The target is a bacterial ATPase, or possibly one domain of it. Its binding site spans a helix, the neighboring β-strands and nearby loops, and mixes hydrophobic side chains with charged ones and exposed backbone.

Target sequence: MPGPGRGKRNPRRGGNALLDDPYLYQIEYKEPTICPKCKAVYKNKRWYFDEKVLEEVRISGKYHRKKCPACRKLDDRYIMGIVEASGDFIKKHYEEIVRRIRNEEKRAMRTNPLERIAEVKKTRDGIVVNTISDNLAVRIGKALFKSFKGCLNIKFSESERIVRVYWNRD

Starting design, a helical minibinder of 80 residues: MSLEELLEQLRNTTSIEEAFRLFRQIVKKDPKSKASREYTRKLFKYRLLGIYYQQGGKDAKKLEKEAKKAFKEFEKRYRQ

Structure prediction before any mutation:
């Protein structure tokens, strides 16, 4: 129900910041709202990333425009998941692996439109993927393991609520 | 053993059996805040998945179902 922070009242809390998502619980969105950046639509107390829903709302001519929680997280570089892919297999199959990573984002967005990749970075030893959703980082790791095998490890931090997903394939 | 110590052990365990035992002990101590219970759920889920895939990943769906069942049983206590 609550969204991330409201403009007139959005203090940083002194409590455990890892357990409160300020983008989801501090802003109320009016219905319907269209995100001007990604075109996600807020209605029925949820977000949709769906052309039919978008068109229905646009035809109505009555909607609000406000950046969705995902685009606000992207703007702020609010990372909740980090996938580190490494190993000799990646050097030989780079494009295939990136394609699998991007496809997993597409699949996740079908059920939760706010799960996004912030960055896919090529490194000397492989690939680093930053996500604004801890769930998406885990999904990507599982997808890589399912498609290419290798070794997968998942760690969740004590203080930052960041999941770190390590996938190695030699 | 304190709640913090149990969480640290759960964070570091390499045994699925130990992870379930630690999770049950943590729930028995009744983490008092909604935020603490949410952290515990994610830690248990992600630690189990981590251990499971370190063991080669056979029957991942079966383990996830068992974890979900244990999760639901304890959620009834907190009406989540």
């Amino acid at each position: 129900m609550p969204g991330p922070g409201r403009g007139k009242r959005n203090p940083r809390r002194g409590g455990n910041a890892l357990l409160d998502d300020p983008y989801l619980y501090q802003i109320e969105y009016k219905e319907p709202t269209i995100c001007p950046k990604c075109k996600a639509v807020y209605k029925n107390k949820r977000w949709y990333f769906d052309e039919k829903v978008l068109e229905e709302v646009r035809i109505s001519g009555k909607y609000h425009r406000k950046k969705c929680p995902a685009c606000r997280k992207l703007d702020d570089r609010y990372i909740m998941g980090i996938v580190e892919a490494s190993g000799d297999f990646i050097k030989k199959h780079y494009e295939e692996i990136v394609r699998r990573i991007r496809n997993e984002e597409k699949r996740a967005m079908r059920t939760n439109p706010l799960e996004r990749i912030a960055e896919v970075k090529k490194t000397r030893d492989g690939i680093v993927v930053n996500t604004i959703s801890d769930n998406l980082a885990v999904r990507i790791g599982k997808a890589l393991f399912k498609s290419f095998k290798g070794c997968l490890n998942i760690k969740f931090s004590e203080s930052e609520r960041i999941v770190r997903v390590y996938w190695n394939r030699d | 053993m304190s709640l913090e110590e149990l969480l640290e052990q759960l964070r570091n365990t390499t045994s699925i059996e130990e992870a379930f035992r630690l999770f049950r002990q943590i729930v028995k101590k009744d983490p008092k805040s909604k935020a603490s219970r949410e952290y515990t759920r994610k830690l248990f889920k992600y630690r189990l998945l981590g251990i499971y895939y370190q063991q080669g990943g056979k029957d991942a769906k079966k383990l996830e179902k068992e974890a979900k069942k244990a999760f639901k049983e304890f959620e009834k206590r907190y009406r989540q």

The binder's third helix supplies most of the starting interface, reaching from target L19 and E158, past F156 and D134, to F145 and L152. Every structure and every effect on binding described here comes from computation, and none is measured. Each trial mutates the template, meaning the best design so far, which at first is the starting design.

## Trial 1: Q54→I

Binder Q54, in helix 3, hydrogen-bonds to the backbone of target L152 and rests against N153. Predicted engagement of the target by the Q54→I variant wanes sharply, and no reliable bound arrangement emerges. Isoleucine has no polar side-chain group, so losing the backbone hydrogen bond is a plausible cause.

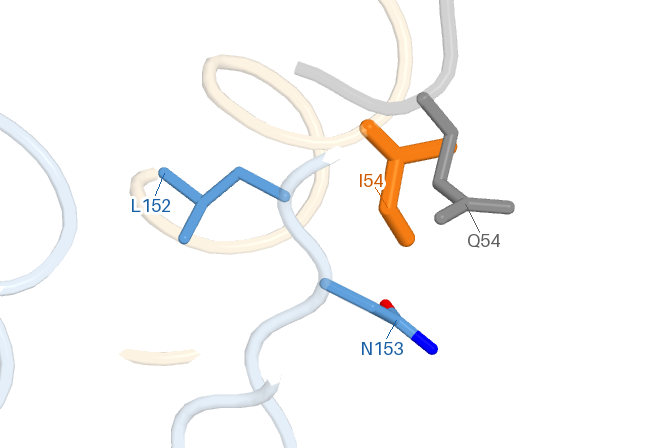
Q54→I on the template's pose near target L152 and N153, with the old side chain gray, the new one orange and target residues blue. Only one of the repeated predictions is pictured each time, with dashes for its possible hydrogen bonds; some don't hold up in repeat predictions, and the text doesn't count them.

## Trial 2: Y39→V

Binder Y39, earlier in helix 3, lies against target L19, F156 and E158. The Y39→V variant's engagement likely fades a great deal, as the prediction finds no dependable placement for it. Valine is hydrophobic but short, and probably cannot span the surface that the aromatic ring covers.

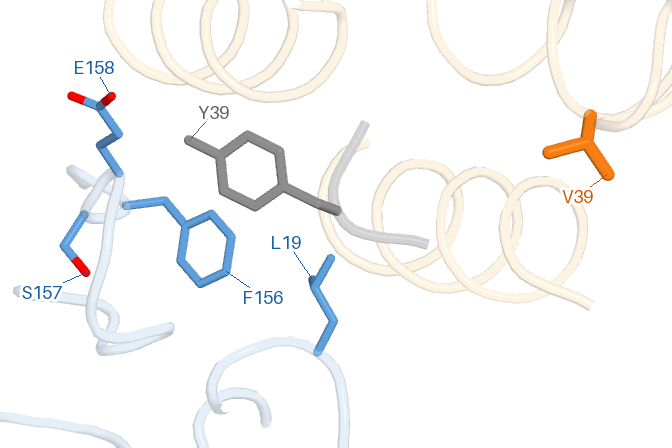
Y39→V on the template's pose, with target L19, F156 and E158.

## Trial 3: E38→N/L43→Y

Both positions are in helix 3, where binder E38 has no lasting target contact and L43 leans on target F156. The predicted result for binding is a large loss relative to the template, with the pose left uncertain. Tyrosine may be too bulky beside F156, although a contribution from N38 cannot be excluded.

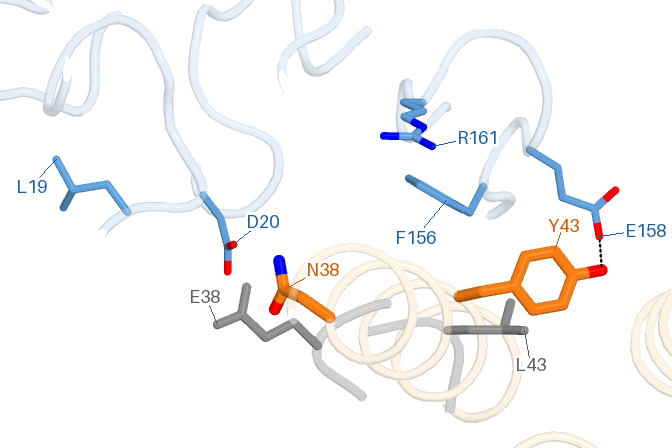
E38→N/L43→Y, with target L19, F156, E158 and R161.

## Trial 4: K42→A/Y53→R

Binder K42 forms a salt bridge with target D134 and touches F156. Farther along helix 3, Y53 sits against target K142, F145 and L152. The K42→A/Y53→R form is predicted to perform far worse than the template, and it finds no settled pose. Either mutation could be responsible: alanine gives up the salt bridge, and arginine brings positive charge to a largely hydrophobic patch bordered by a lysine.

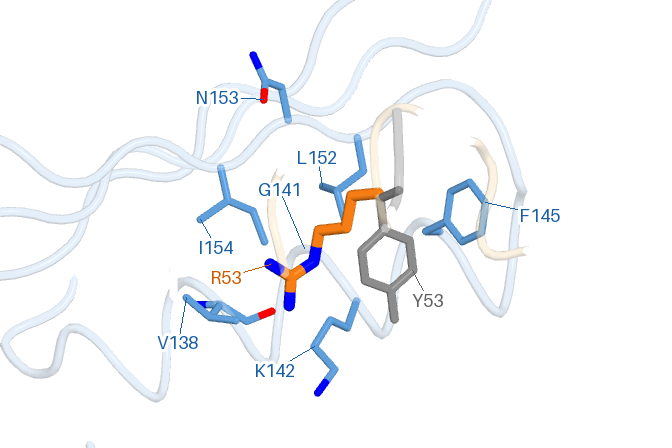
Y53→R on the template's pose, with target K142, F145 and L152.

## Trial 5: K42→E/Q54→D

These mutations replace the binder lysine paired with target D134 and the glutamine bonded to the backbone of target L152. Modelled engagement falls steeply, and the complex cannot be placed with confidence. Glutamate would probably repel D134, while aspartate is shorter than glutamine and cannot ordinarily donate a hydrogen bond. The two effects cannot be separated here.

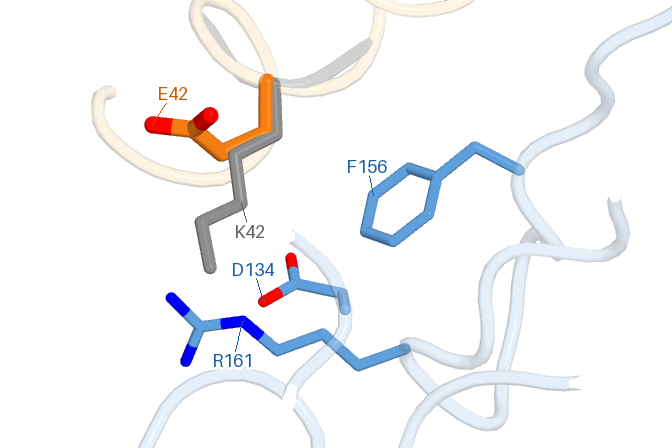
K42→E on the template's pose, with target D134, F156 and R161.

## Trial 6: R11→N/S36→N

Binder R11, in helix 1, lies against target E158 and forms a salt bridge with it. S36, in helix 3, only grazes target L19. The R11→N/S36→N variant's predicted engagement intensifies, and it becomes the template.

The binder shifts on the target. N11 now meets target K155 and hydrogen-bonds to the backbone of F156, while N36 brushes target D20 and R161. Binder L10 gains contact with F156, and binder N12 hydrogen-bonds to K155. There are apparent costs too: binder Y39 leaves F156 and E158, Y46 loses its hydrogen bond to D134, and D30 approaches the like-charged E158. A short amide may let helix 1 settle against the target strand, but the gain belongs to the pair of mutations.

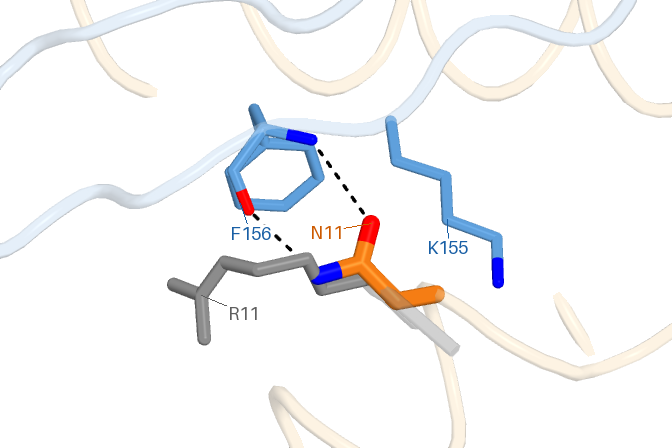
R11→N, with the old binder laid onto the new pose beside target K155 and F156.

## Trial 7: Y39→T/R47→F

In the new template, binder Y39 contacts target D20 and R161 and hydrogen-bonds to the R161 backbone. R47, also in helix 3, hydrogen-bonds to target N153 and the I154 backbone and lies against F156. Predicted binding shows a large loss relative to the template, and no trustworthy pose results. Threonine probably lacks tyrosine's reach, and phenylalanine cannot supply arginine's hydrogen bonds, so either could account for it.

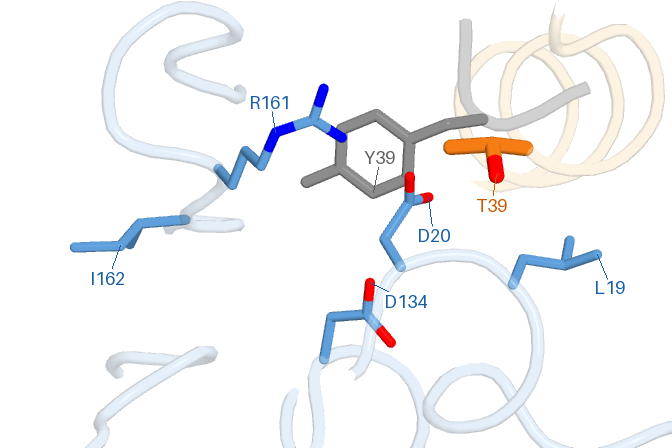
Y39→T on the template's pose, with target D20, R161 and I162.

## Trial 8: L43→G

Binder L43 rests on target F156 from the middle of helix 3. The L43→G form is predicted to perform better than the template, and the mutation is carried forward with N11 and N36.

G43 makes only glancing contact with F156, but its neighbors gain. Binder Y39 returns to target E158 and hydrogen-bonds to the I162 backbone, and Y46 recovers its hydrogen bond to D134. Glycine usually destabilizes a helix, yet here removing the side chain seems to let the helix seat more closely. Deleting one contact can make room for others.

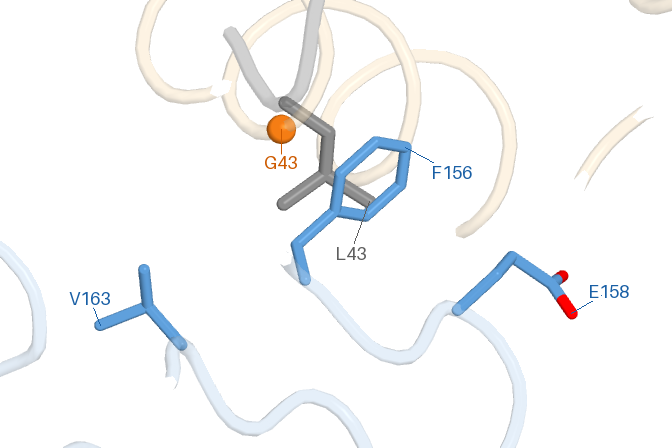
L43→G, with target F156, E158 and V163.

## Trial 9: S33→N/E64→L

Binder S33 is a loop residue with no persistent target contact, while E64, in helix 4, touches target K142 and forms a salt bridge with it. Predicted engagement by the S33→N/E64→L variant weakens greatly.

Neither new residue holds a contact with the target. Binder Y46 picks up target I154, but Y39 and Q54 lose their backbone hydrogen bonds to I162 and L152. The missing salt bridge is the likelier cause, though N33 is not tested separately.

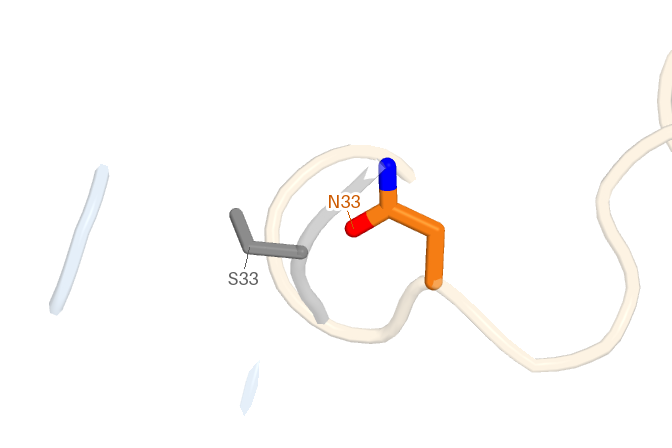
S33→N, with the old binder laid onto the new pose and no target residue close enough to draw.

## Trial 10: N11→R

Binder N11 touches target K155 and hydrogen-bonds to the F156 backbone, and this mutation restores the starting arginine. The variant's computed engagement likely fades severely, leaving no well-defined pose.

This single change shows that asparagine matters once N36 and G43 are present. Arginine is probably too long for this arrangement and brings positive charge near K155. A residue that forms a salt bridge in one pose need not suit another.

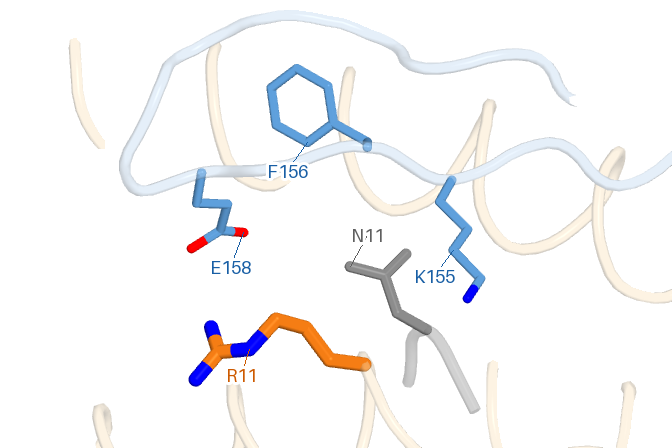
N11→R, with target K155, F156 and E158.

## Trial 11: L10→F/K34→L

Binder L10, in helix 1, lies against target F156, and K34, in helix 3, makes no regular target contact. For predicted binding, the result is a heavy loss relative to the template.

The pose moves, and neither new residue keeps hold of the target. Binder L7 loses F156 and Y39 loses its bond to the I162 backbone, although Y39 reaches F156 and R37 forms a salt bridge with target E158. The larger ring may dislodge helix 1, but L34 could also play a part.

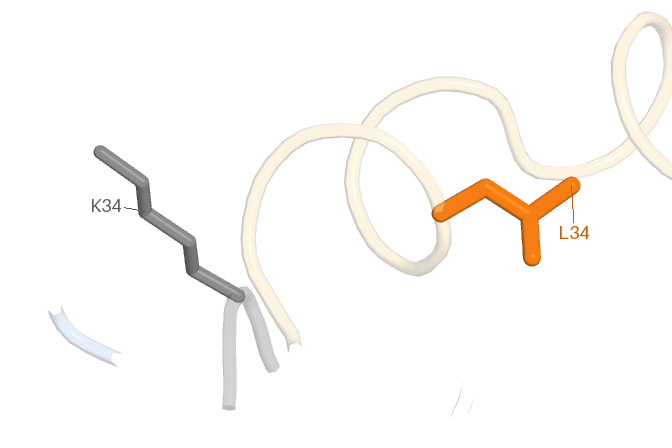
K34→L, with the old binder laid onto the new pose and no target residue near enough to show.

## Trial 12: N11→D/N12→D

Binder N11 bonds to the backbone of target F156 and touches K155, to which binder N12 hydrogen-bonds. The N11→D/N12→D form is expected to perform much worse than the template, and its placement is unresolved.

Acids beside a lysine might seem attractive. However, aspartate lacks asparagine's donor group, which the backbone bond may need, and the added negative charge may be unwelcome with target E158 nearby.

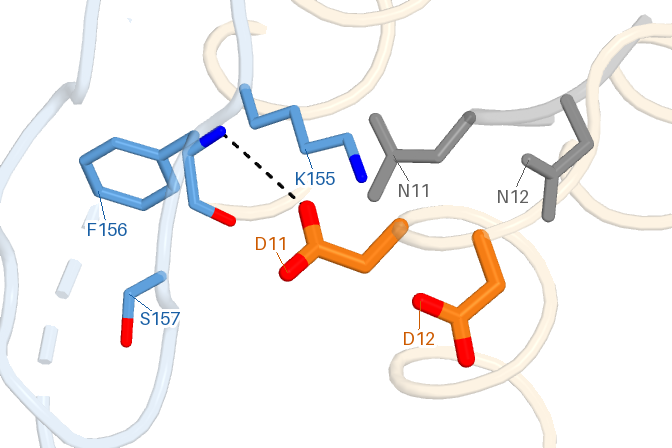
N11→D/N12→D, with target K155, F156 and S157.

## Trial 13: A35→S/F71→W

Binder A35, in helix 3, lightly touches target L19, D20 and R161, while F71, in helix 4, has no stable target contact. Predicted engagement by the A35→S/F71→W variant wanes.

S35 gains a hydrogen bond to R161, W71 stays off the interface, and binder D30 is no longer close to target E158. These changes look harmless or helpful, so the contacts do not explain the decline.

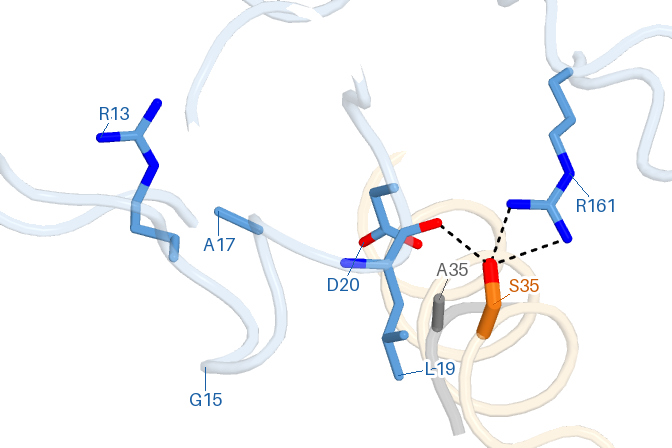
A35→S, with target L19, D20 and R161.

## Trial 14: E38→D/L63→F

Binder E38 has no sustained contact with the target, whereas L63, in helix 4, rests against target F145. The E38→D/L63→F variant's modelled engagement likely drops a long way.

D38 just skims target G15 and L19. F63 does not retain the contact with F145, and binder A60 loses it too. The ring may fit poorly and pull helix 4 off this patch, though the pairing leaves that uncertain.

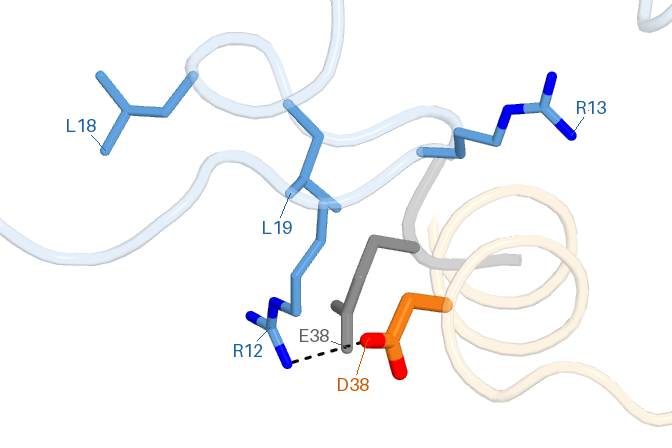
E38→D, with target R12, R13, L18 and L19.

## Trial 15: Y39→A/G43→I

Binder Y39 contacts target D20, E158 and R161 and bonds to the I162 backbone, while G43 sits just within reach of F156. Binding is predicted to suffer a large loss relative to the template.

The binder repositions, with A39 only grazing E158, and I43 grazing F156 and E158. Binder K42 and Y46 move onto F156, but L7 and L10 lose it. The result fits a need for a large residue at 39 and free space at 43, without isolating either.

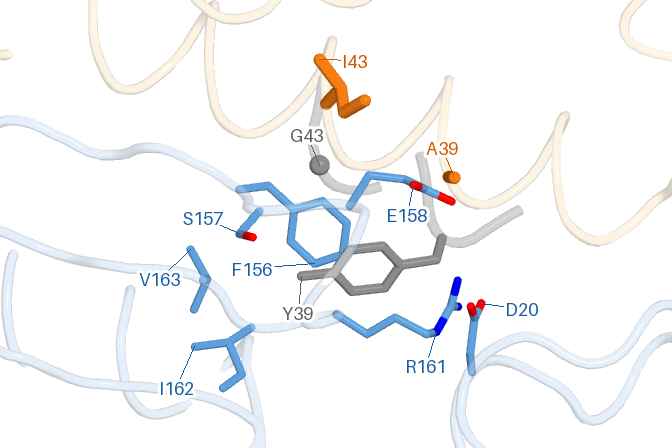
Y39→A/G43→I, with target D20, F156, E158, R161 and I162.

## Trial 16: A35→K/R47→S

Binder A35 sits at the fringe of target L19, D20 and R161. R47 hydrogen-bonds to target N153 and the I154 backbone and leans on F156. The A35→K/R47→S form performs far worse than the template in the prediction, with no convincing pose. Serine is probably too short to replace arginine's bonds, and lysine may crowd or repel R161.

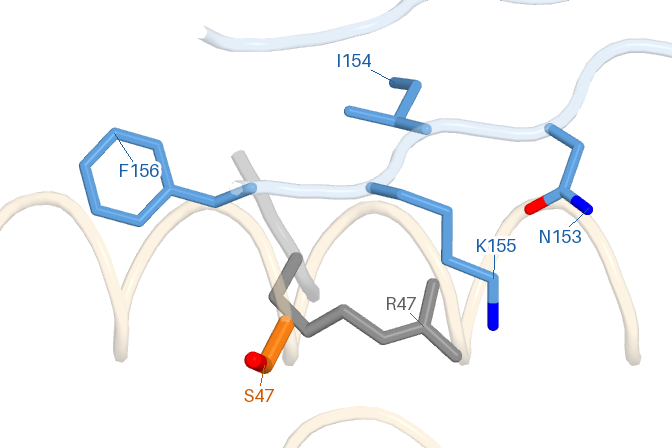
R47→S on the template's pose, with target N153, I154, K155 and F156.

## Trial 17: R47→D

Here binder R47, with its links to target N153, I154 and F156, is changed alone. Predicted engagement of the target declines steeply.

D47 hydrogen-bonds to the F156 backbone in a shifted pose. Binder Y39 and Y46 move onto F156, while L7 and L10 lose it and N11 loses its backbone bond. Together with the phenylalanine and serine variants, this suggests that position 47 needs a long hydrogen-bond donor to keep the binder aligned on the strand.

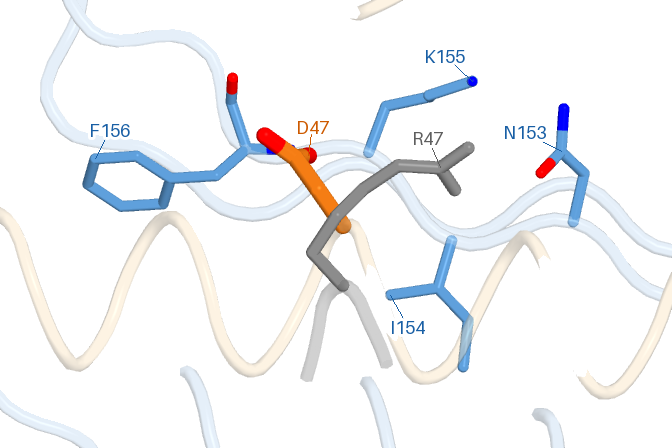
R47→D, with target N153, I154, K155 and F156.

## Trial 18: Y53→I

Binder Y53 covers target K142, F145 and L152. The Y53→I variant's predicted engagement likely fades drastically, and no clear bound arrangement remains. Hydrophobicity alone appears insufficient. Neither isoleucine nor the arginine tried earlier offers the broad aromatic face that seems to suit this patch.

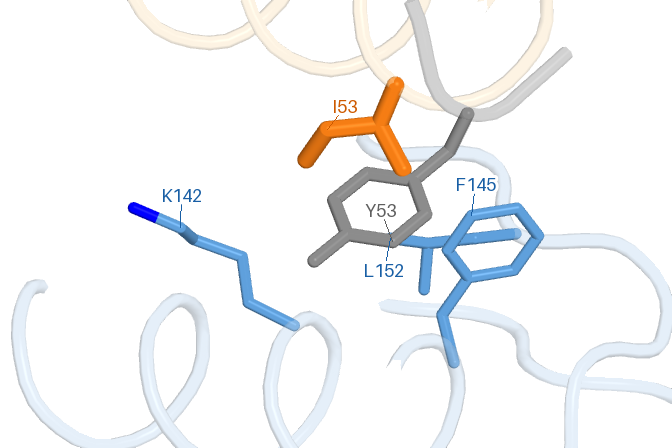
Y53→I on the template's pose, with target K142, F145 and L152.

## What the target wants from a binder

The best design overall comes from trial 8 and carries R11→N/S36→N/L43→G. It is predicted to bind far better than the starting design, with a confidently modelled interface.

Final sequence: MSLEELLEQLNNTTSIEEAFRLFRQIVKKDPKSKANREYTRKGFKYRLLGIYYQQGGKDAKKLEKEAKKAFKEFEKRYRQ

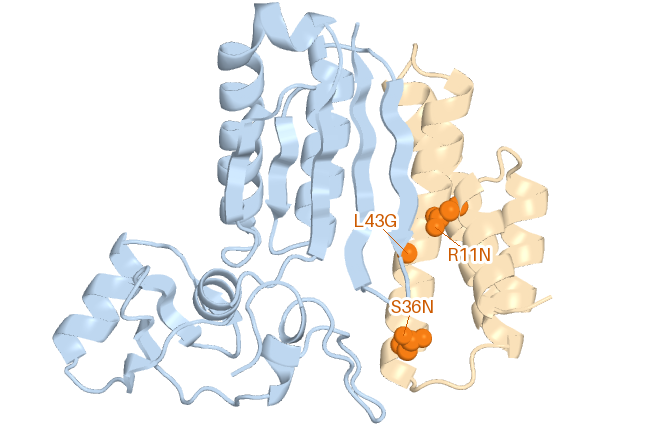
The whole final complex, with the target pale blue, the binder pale orange and the side chains that differ from the start as orange spheres.

The predictions favor hydrogen bonds along the target strand from L152 to F156, supplied by binder Q54, R47 and N11, with N12 bonding to K155. Single substitutions support each of the first three. Around target F156, they favor leucines at binder positions 7 and 10 and no side chain at 43, although L7 is never varied and L10 only in a pair.

Tyrosines at binder positions 39 and 53 are favored for their broad surfaces, Y39 near target D20, E158 and R161, and Y53 against K142, F145 and L152. Binder Y46, also never varied, lies between them on target D134, V138 and V163, while A60 and L63 add hydrophobic contact with F145.

Complementary polar groups complete the modelled interface. Binder K42 pairs with target D20 and D134, binder E64 pairs with target K142, and binder N36 hydrogen-bonds to target R12, E158 and R161. The evidence for these comes only from paired mutations.

The predictions argue against shrinking Y39 or Y53, replacing the strand's hydrogen-bond partners with hydrophobic or acidic residues, and returning arginine to position 11. More tentatively, they disfavor bulk at binder positions 10, 43 and 63 and the removal of the salt bridges.